Designing a Minibinder for a Bacterial Terminase: Notes on a Strand-Centered Interface

Target, a bacterial terminase (the sequence may be one domain of it): MHPRLFKCTTPTRGVGVEKAVNVIPMAVQNAPPLSLRWAQGQVFTDDHRFRVLVAGRRFGKSYLSCVELLRGAINNPGETFFYCAPTYRMAKDIAWKVLKKLVPKPWIKTKNETDLKLELVNGSTIELKGTENAMALRGRSLSGVVLDEAAFMDAEVWFEVIRPALADKQGWALFISTPDGTASWFYDLWCYC
Starting binder, a minibinder of 63 residues: GYFKLILIVKDPKDPDESYALYIYLSNKKEHDKYVKAVLKELKKKGIPYTIPGADEDPDLFED

A model of the two together, with the target as the first chain:
């Protein structure tokens, strides 16, 4: 007999309870708050340093990821945040347009389309990276990271490159995957050590 | 909508650190199949986990 599994309720739609997440910098008044759906809000308000999200394609994982990065960057002047995907092309295709649309234009100090880098007026940066050349990521000091399609990354990327880069600032990580990855991918991360 | 499971899985390198694993899938059969596979692997390899709000040991799934 298999053990009972917790079931979750379907998020309310149409009349739906969407948490309005107020990501308004003190210096930019009257900006509209960013909205998250209830399920996204549960992940967003979780205070674990390392969070792993496995969800279907309609969950809005890319939007949530960009809201997480913007929250980090707004609240932490001069600090560095990464969005990582298995390749540079994937990172660009998934998140670059979403991120540029999400970040209020007055908050953008510089935007580098080649390096996929936004610098905010408070000196913080959000950079999109492919992990196909993980050695190029070594030596960075990160305050937060999204690892998208983590099931397709080598565990070495997390344990030897990204996690050490988070150590100085005690930075956070959000791992993102669809169920298309094998059920064993989280195990591989754990057993790498 | 979504079927949801949240697992708190201990970090292998830091006893004071954990991963919060959220599984949100919109198809019940696929959600249940994926969750079963994850729990089987965690149990097979002896990886400690808890389920928030459960009053029981993580091993309650052995039954």

Terminases are best known as the enzymes that cut and package viral DNA. The site used here centers on a target strand, Phe50 to Ala55. On one side of it lie helix residues Ala39, Gln42, Val43 and Phe59. On the other lie Trp158, Phe159 and Arg163, with a second helical stretch from Ser184 to Cys191. Most of this surface is nonpolar or aromatic, with charges at Asp46, Arg49, Arg163 and Asp188.

The starting binder lays its second strand along the target strand, with backbone hydrogen bonds from binder residues 20, 22 and 24 to target residues 50, 52 and 54. Binder Tyr19, Tyr22 and Tyr24 add side-chain contacts, a loop places Asp11 beside target Arg163, and the first helix brings Tyr34 to Val54 and Pro179.

All structures and effects described here are computed estimates, and only experiments could confirm them. Each variant is compared with the template, the best design so far, which is replaced only when a variant is predicted to improve on it.

1. The first variant carried one mutation, Phe3 to Tyr, on the binder's first strand. It is expected to change little, so the template stayed. Neither side chain held a lasting contact with the target, so the added hydroxyl probably had nothing to engage. Two lysine contacts elsewhere, Lys13 with Cys193 and Lys45 with Tyr187, disappeared without visible effect.

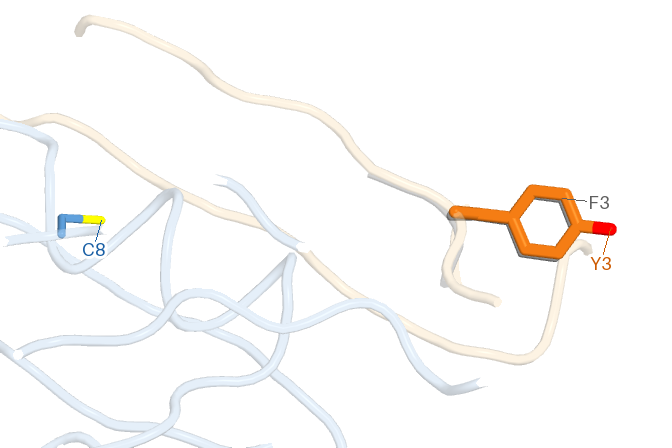
Close-up of Phe3 to Tyr, with the old side chain gray, the new one orange and target residue Cys8 blue. The close-ups each come from a single predicted structure, whose polar contacts are dashed; some don't hold up in repeat predictions, and the text doesn't count them.

2. This variant combined Tyr19 to Phe, Ala20 to Gln and Leu25 to Ile, all on the second strand. It is expected to hurt, and the template was kept. Tyr19 had hydrogen-bonded to target Trp158; Phe19 could not, though it still met Phe50, Val52 and Phe175. Gln20 added contact with Asp46, while Ile25 kept Pro179 but lost Ala55. The missing hydrogen bond may have contributed, but three mutations together leave the cause open.

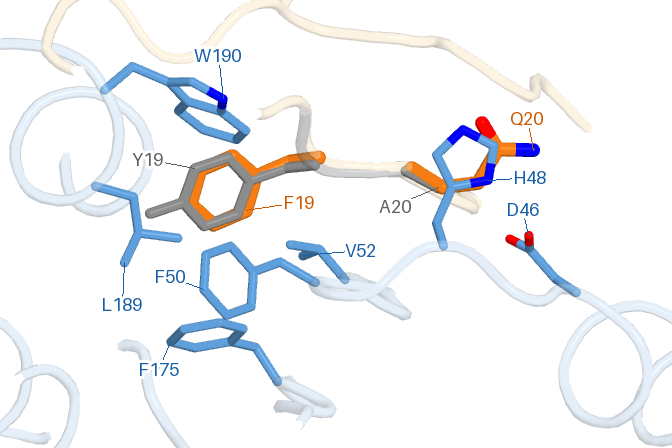
Close-up of Tyr19 to Phe and Ala20 to Gln, with target residues Asp46, His48, Phe50, Val52, Phe175, Leu189 and Trp190.

3. Next came Ser18 to Asn, at the start of the second strand. Little change is expected, and the template stood. Both side chains only grazed target His48 and Phe50. Swapping one small polar group for another probably matters little where contact is so slight.

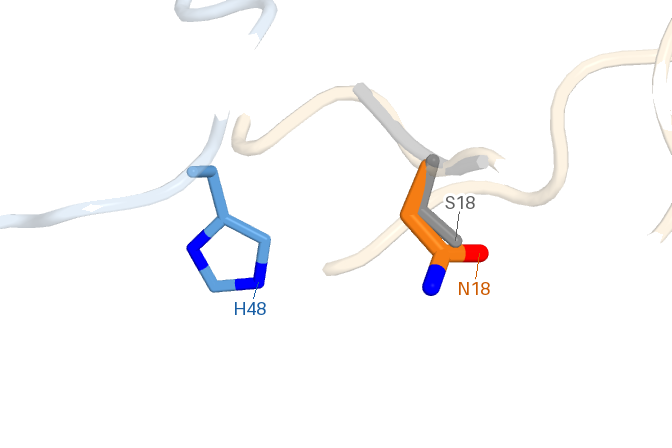
Close-up of Ser18 to Asn beside target residue His48.

4. Three mutations were made together: Leu21 to Val, Tyr22 to Phe and Phe61 to Leu. The variant is expected to help, and it became the new template. Phe22 gave up a hydrogen bond to target Asp46 but gained contact with Arg51, keeping Val43, Asp46 and Leu53. Val21 stayed on Val52 and also reached Phe186, while residue 61 made no lasting contact before or after. Added nonpolar contact may have outweighed the lost hydrogen bond, though no single mutation can be credited.

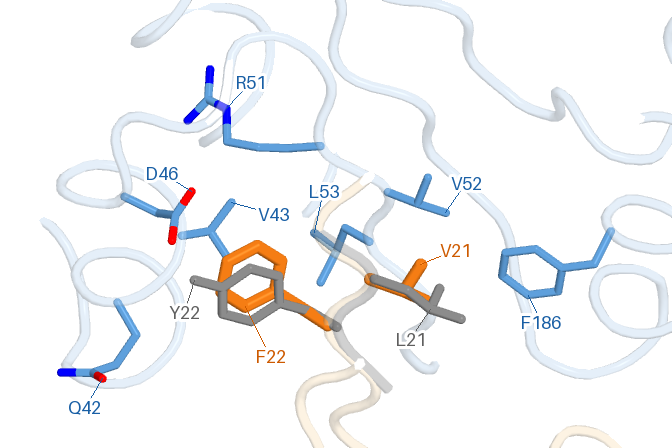
Close-up of Tyr22 to Phe and Leu21 to Val, with target residues Gln42, Val43, Asp46, Arg51, Val52, Leu53 and Phe186.

5. On that template, Asp11 to Trp, Glu17 to Asp and Pro48 to Tyr were tried together. The set is expected to hurt, so it was not carried forward. Asp11 had formed a salt bridge with target Arg163; Trp11 instead lay against Trp190 and Cys193. Asp17 formed salt bridges with Arg49 and Arg163, and residue 48 touched nothing lasting in either form. Removing the negative charge at position 11 may have cost more than the new ring supplied, but the mutations were not separated.

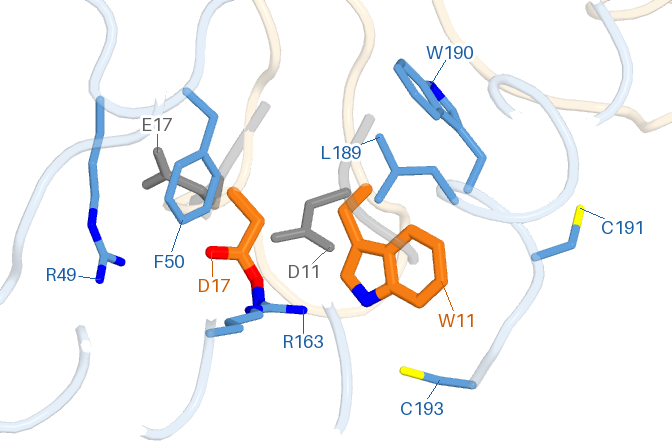
Close-up of Asp11 to Trp and Glu17 to Asp, with target residues Arg49, Phe50, Arg163, Leu189, Trp190, Cys191 and Cys193.

6. The mutations here were Lys13 to Ile, Ala20 to Arg and Tyr34 to Phe. Together they are expected to be roughly neutral, and the template remained. Ile13 kept target Phe159 and added Cys193. Arg20 formed a salt bridge with Asp46, a natural pairing of opposite charges, while Phe34 held the same neighbors as Tyr34: Val54, Pro179 and Thr182. The contacts do not explain why these apparent gains brought no predicted benefit.

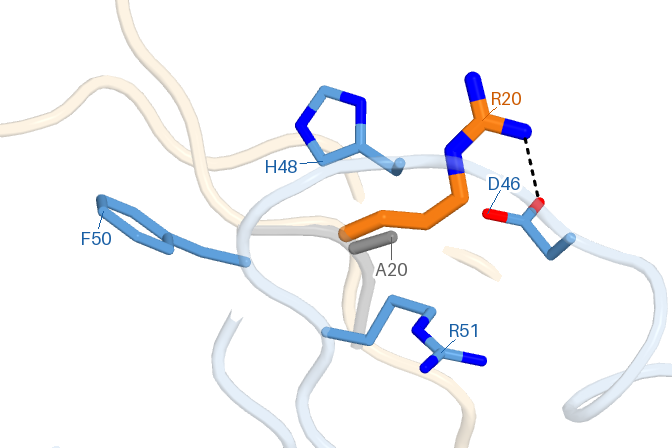
Close-up of Ala20 to Arg, with target residues Asp46, His48, Phe50 and Arg51.

7. Ile8 to Val, Tyr19 to Phe and Phe22 to Tyr formed the next set. No clear change is expected, and the template was retained. Residue 8 only brushed His48 in either form. Phe19 lost the hydrogen bond to target Trp158, whereas Tyr22 gained hydrogen bonds to Asp46 and to the backbone of Gln42. These polar losses and gains may roughly have offset each other.

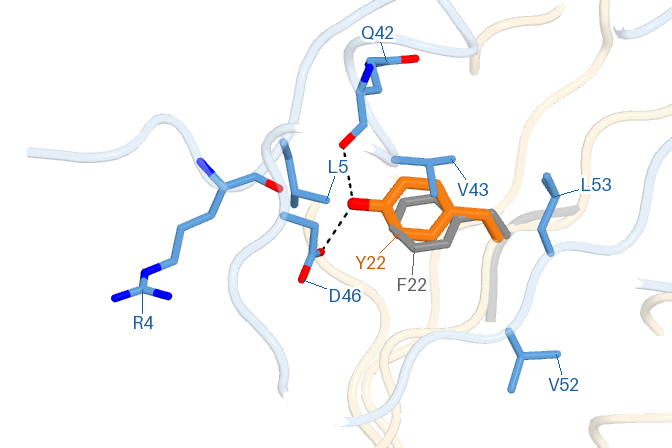
Close-up of Phe22 to Tyr, with target residues Arg4, Leu5, Gln42, Val43, Asp46, Val52 and Leu53.

8. This variant brought Tyr19 to Ile, Ala20 to Leu and Tyr34 to Ser. It is expected to hurt badly, and the template was kept. Ile19 retained Phe50 and gained Trp190, but lost Val52, Phe175, Leu189 and the hydrogen bond to Trp158. Ser34 lost Val54 and only skimmed Pro179 and Thr182, while Leu20 added contacts with Asp46 and Arg51. The binder also settled differently, and Tyr2 left Ala39 and Phe59. Losing two large aromatic side chains at once is a plausible cause, though their shares are unknown.

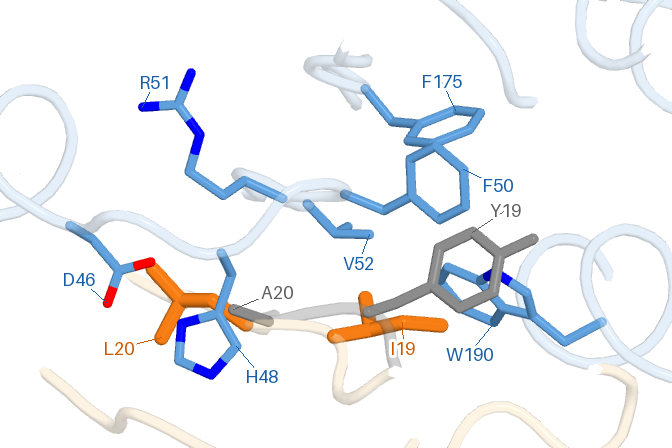
Close-up of Tyr19 to Ile and Ala20 to Leu, with target residues Asp46, His48, Phe50, Arg51, Val52, Phe175 and Trp190.

9. Lys13 to Ile and Ala20 to Arg returned, now joined by Leu25 to Ile. The set is expected to help, and it became the template. Ile13 touched target Phe159, Arg163 and Cys193, and Arg20 again paired with Asp46. Ser18 gained hydrogen bonds to His48, while Ile25 kept Pro179 but lost Ala55. Variant 6 shared the first two mutations without a predicted gain, so the difference lies in having Ile25, in keeping Tyr34, or in both; the contacts do not settle which.

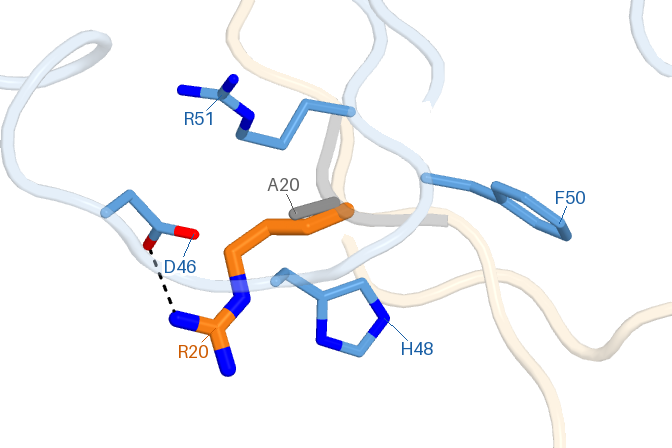
Close-up of Ala20 to Arg on the later template, with target residues Asp46, His48, Phe50 and Arg51.

10. Three strand mutations followed: Arg20 to Ile, Val21 to Met and Tyr24 to Phe. Little net effect is expected, so the template stayed. Ile20 lost the salt bridge to target Asp46 but added contact with Arg51. Met21 kept Val52 and Phe186, and Phe24 kept Ala39, Leu53 and Phe59 while adding Gln42. Extra side-chain contact may have compensated for the lost charge pairing.

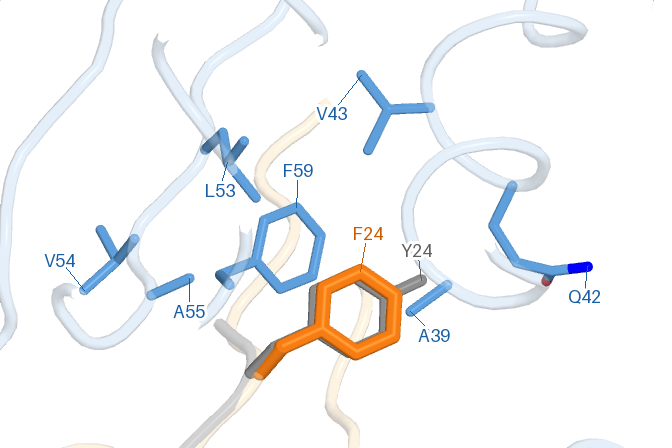
Close-up of Tyr24 to Phe, with target residues Ala39, Gln42, Val43, Leu53, Val54, Ala55 and Phe59.

11. Phe22 to Met was then tested alone. It is expected to help, and this variant became the template. Met22 kept target Val43, Asp46, Arg51 and the backbone pairing, but lost Leu53; nearby, Tyr24 gained Val43. With only one mutation, the predicted gain belongs to this change. A flexible, unbranched side chain may suit the spot better than a rigid ring, although the contacts alone do not prove it.

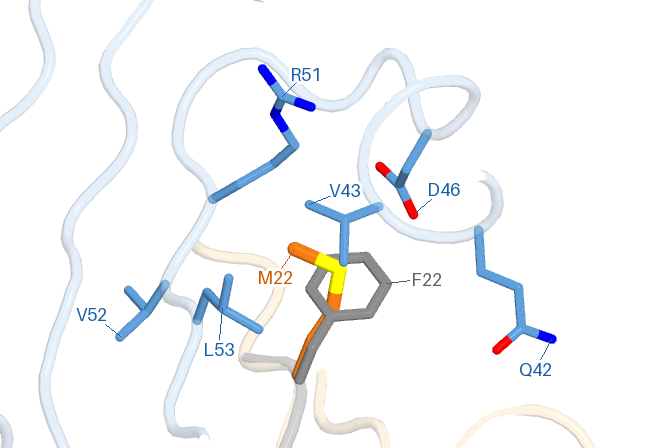
Close-up of Phe22 to Met, with target residues Gln42, Val43, Asp46, Arg51, Val52 and Leu53.

12. Tyr19 to Phe, Met22 to Phe and Tyr24 to Phe were combined. The variant is expected to hurt and was set aside. Phe19 lost its hydrogen bond to target Trp158, and Phe24 lost both its hydrogen bond to Gln42 and its contact with Val43. Phe22 regained Leu53, yet it undid the single change favored in variant 11. The binder also shifted, so loss of the two hydroxyls is only one possible contributor.

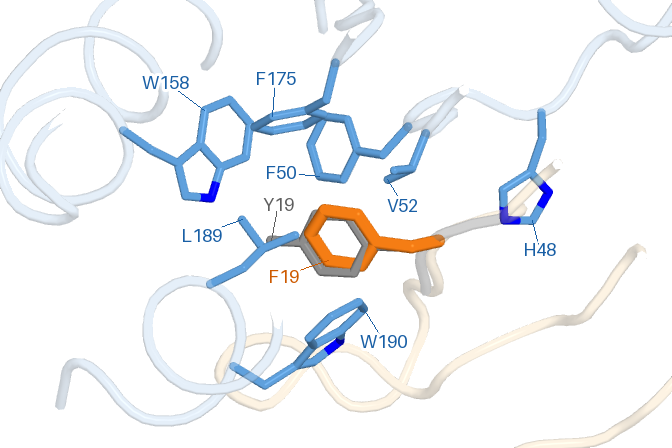
Close-up of Tyr19 to Phe, with target residues His48, Phe50, Val52, Trp158, Phe175, Leu189 and Trp190.

13. Here Asp11 to Pro, Pro12 to Ala and Ile23 to Val were made together. They are expected to hurt, and the template held. Pro11 lost the salt bridge to target Arg163, although binder Asp14 formed one in its place. Ala12 lost Phe159, Trp190 and Cys193, while Val23 kept Val54. The binder's placement changed too. Alanine is probably too small to replace proline's contacts, but the damage cannot be assigned to it alone.

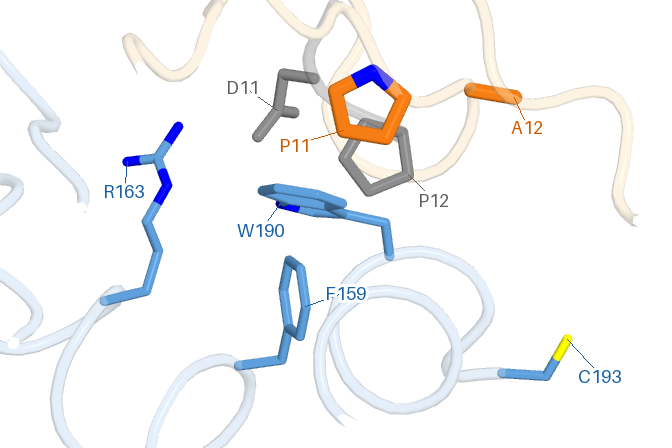
Close-up of Pro12 to Ala and Asp11 to Pro, with target residues Phe159, Arg163, Trp190 and Cys193.

14. A single mutation, Tyr24 to Glu, came next. It is expected to hurt, so the template was unchanged. Glu24 kept Phe59 and the backbone bonding to target Val54, but lost Ala39, Val43, Leu53 and the hydrogen bond to Gln42. A charged side chain is probably a poor substitute for an aromatic one among these largely nonpolar neighbors.

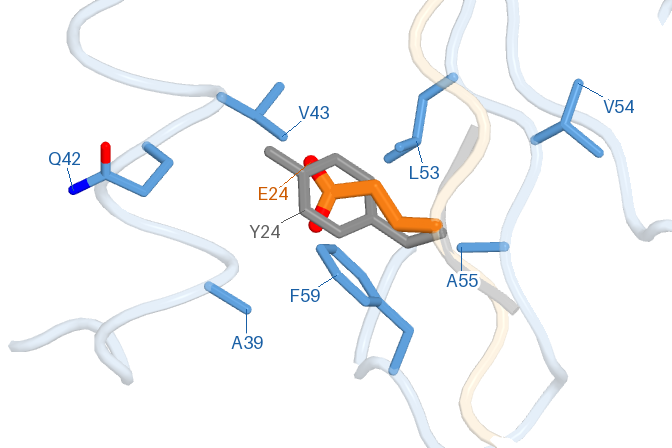
Close-up of Tyr24 to Glu, with target residues Ala39, Gln42, Val43, Leu53, Val54, Ala55 and Phe59.

15. This variant joined Lys10 to Glu, Met22 to Phe and Tyr24 to Phe. It is expected to hurt, and the template was not replaced. Residue 10 lost its backbone hydrogen bond to target Trp190. Phe22 regained Leu53, while Phe24 lost Val43 and its hydrogen bond to Gln42. Replacing Met22 may have contributed, in keeping with variant 11, but the three effects remain entangled.

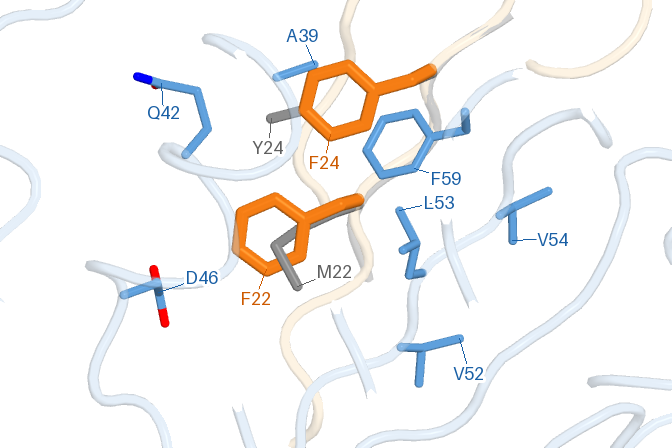
Close-up of Tyr24 to Phe and Met22 to Phe, with target residues Ala39, Gln42, Asp46, Val52, Leu53, Val54 and Phe59.

The best design overall is therefore the template set by variant 11, which carries Ile13, Arg20, Val21, Met22, Ile25 and Leu61. It is predicted to be far better than the starting binder.

Final binder: GYFKLILIVKDPIDPDESYRVMIYISNKKEHDKYVKAVLKELKKKGIPYTIPGADEDPDLLED

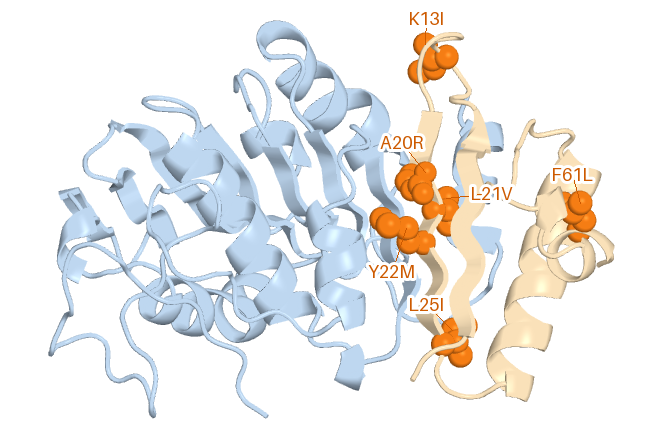
The whole final complex, with the target pale blue, the binder pale orange and the side chains that differ from the start shown as orange spheres.

What this target wants, according to the predictions, is a binder strand paired with Phe50 to Val54 and carrying well-matched side chains. Position 22 gives the clearest positive lesson: Met is favored over Phe. At position 24, Tyr is favored over Glu; Phe was neutral in one set and part of two poorer ones. Position 19 appears to suit a large aromatic, with Tyr the safer choice, since Phe gave mixed results and Ile appeared in the worst variant.

Arg20 can pair with Asp46 and belonged to an improved set, but Ile was tolerated there in another combination. Ile13 offers nonpolar contact near Phe159 and Cys193, though its own contribution was never isolated. In the neighboring loop, the predictions favor keeping Asp11 near Arg163 and Pro12 against Phe159 and Trp190. On the helix, Tyr34 looks worth keeping: Phe preserved its contacts, whereas Ser lost most of them in the worst variant.

The main things to avoid are a negative charge at position 24 and, more tentatively, small replacements at positions 12 and 34. Contact counts alone are a poor guide, as Met22 was favored despite losing a neighbor.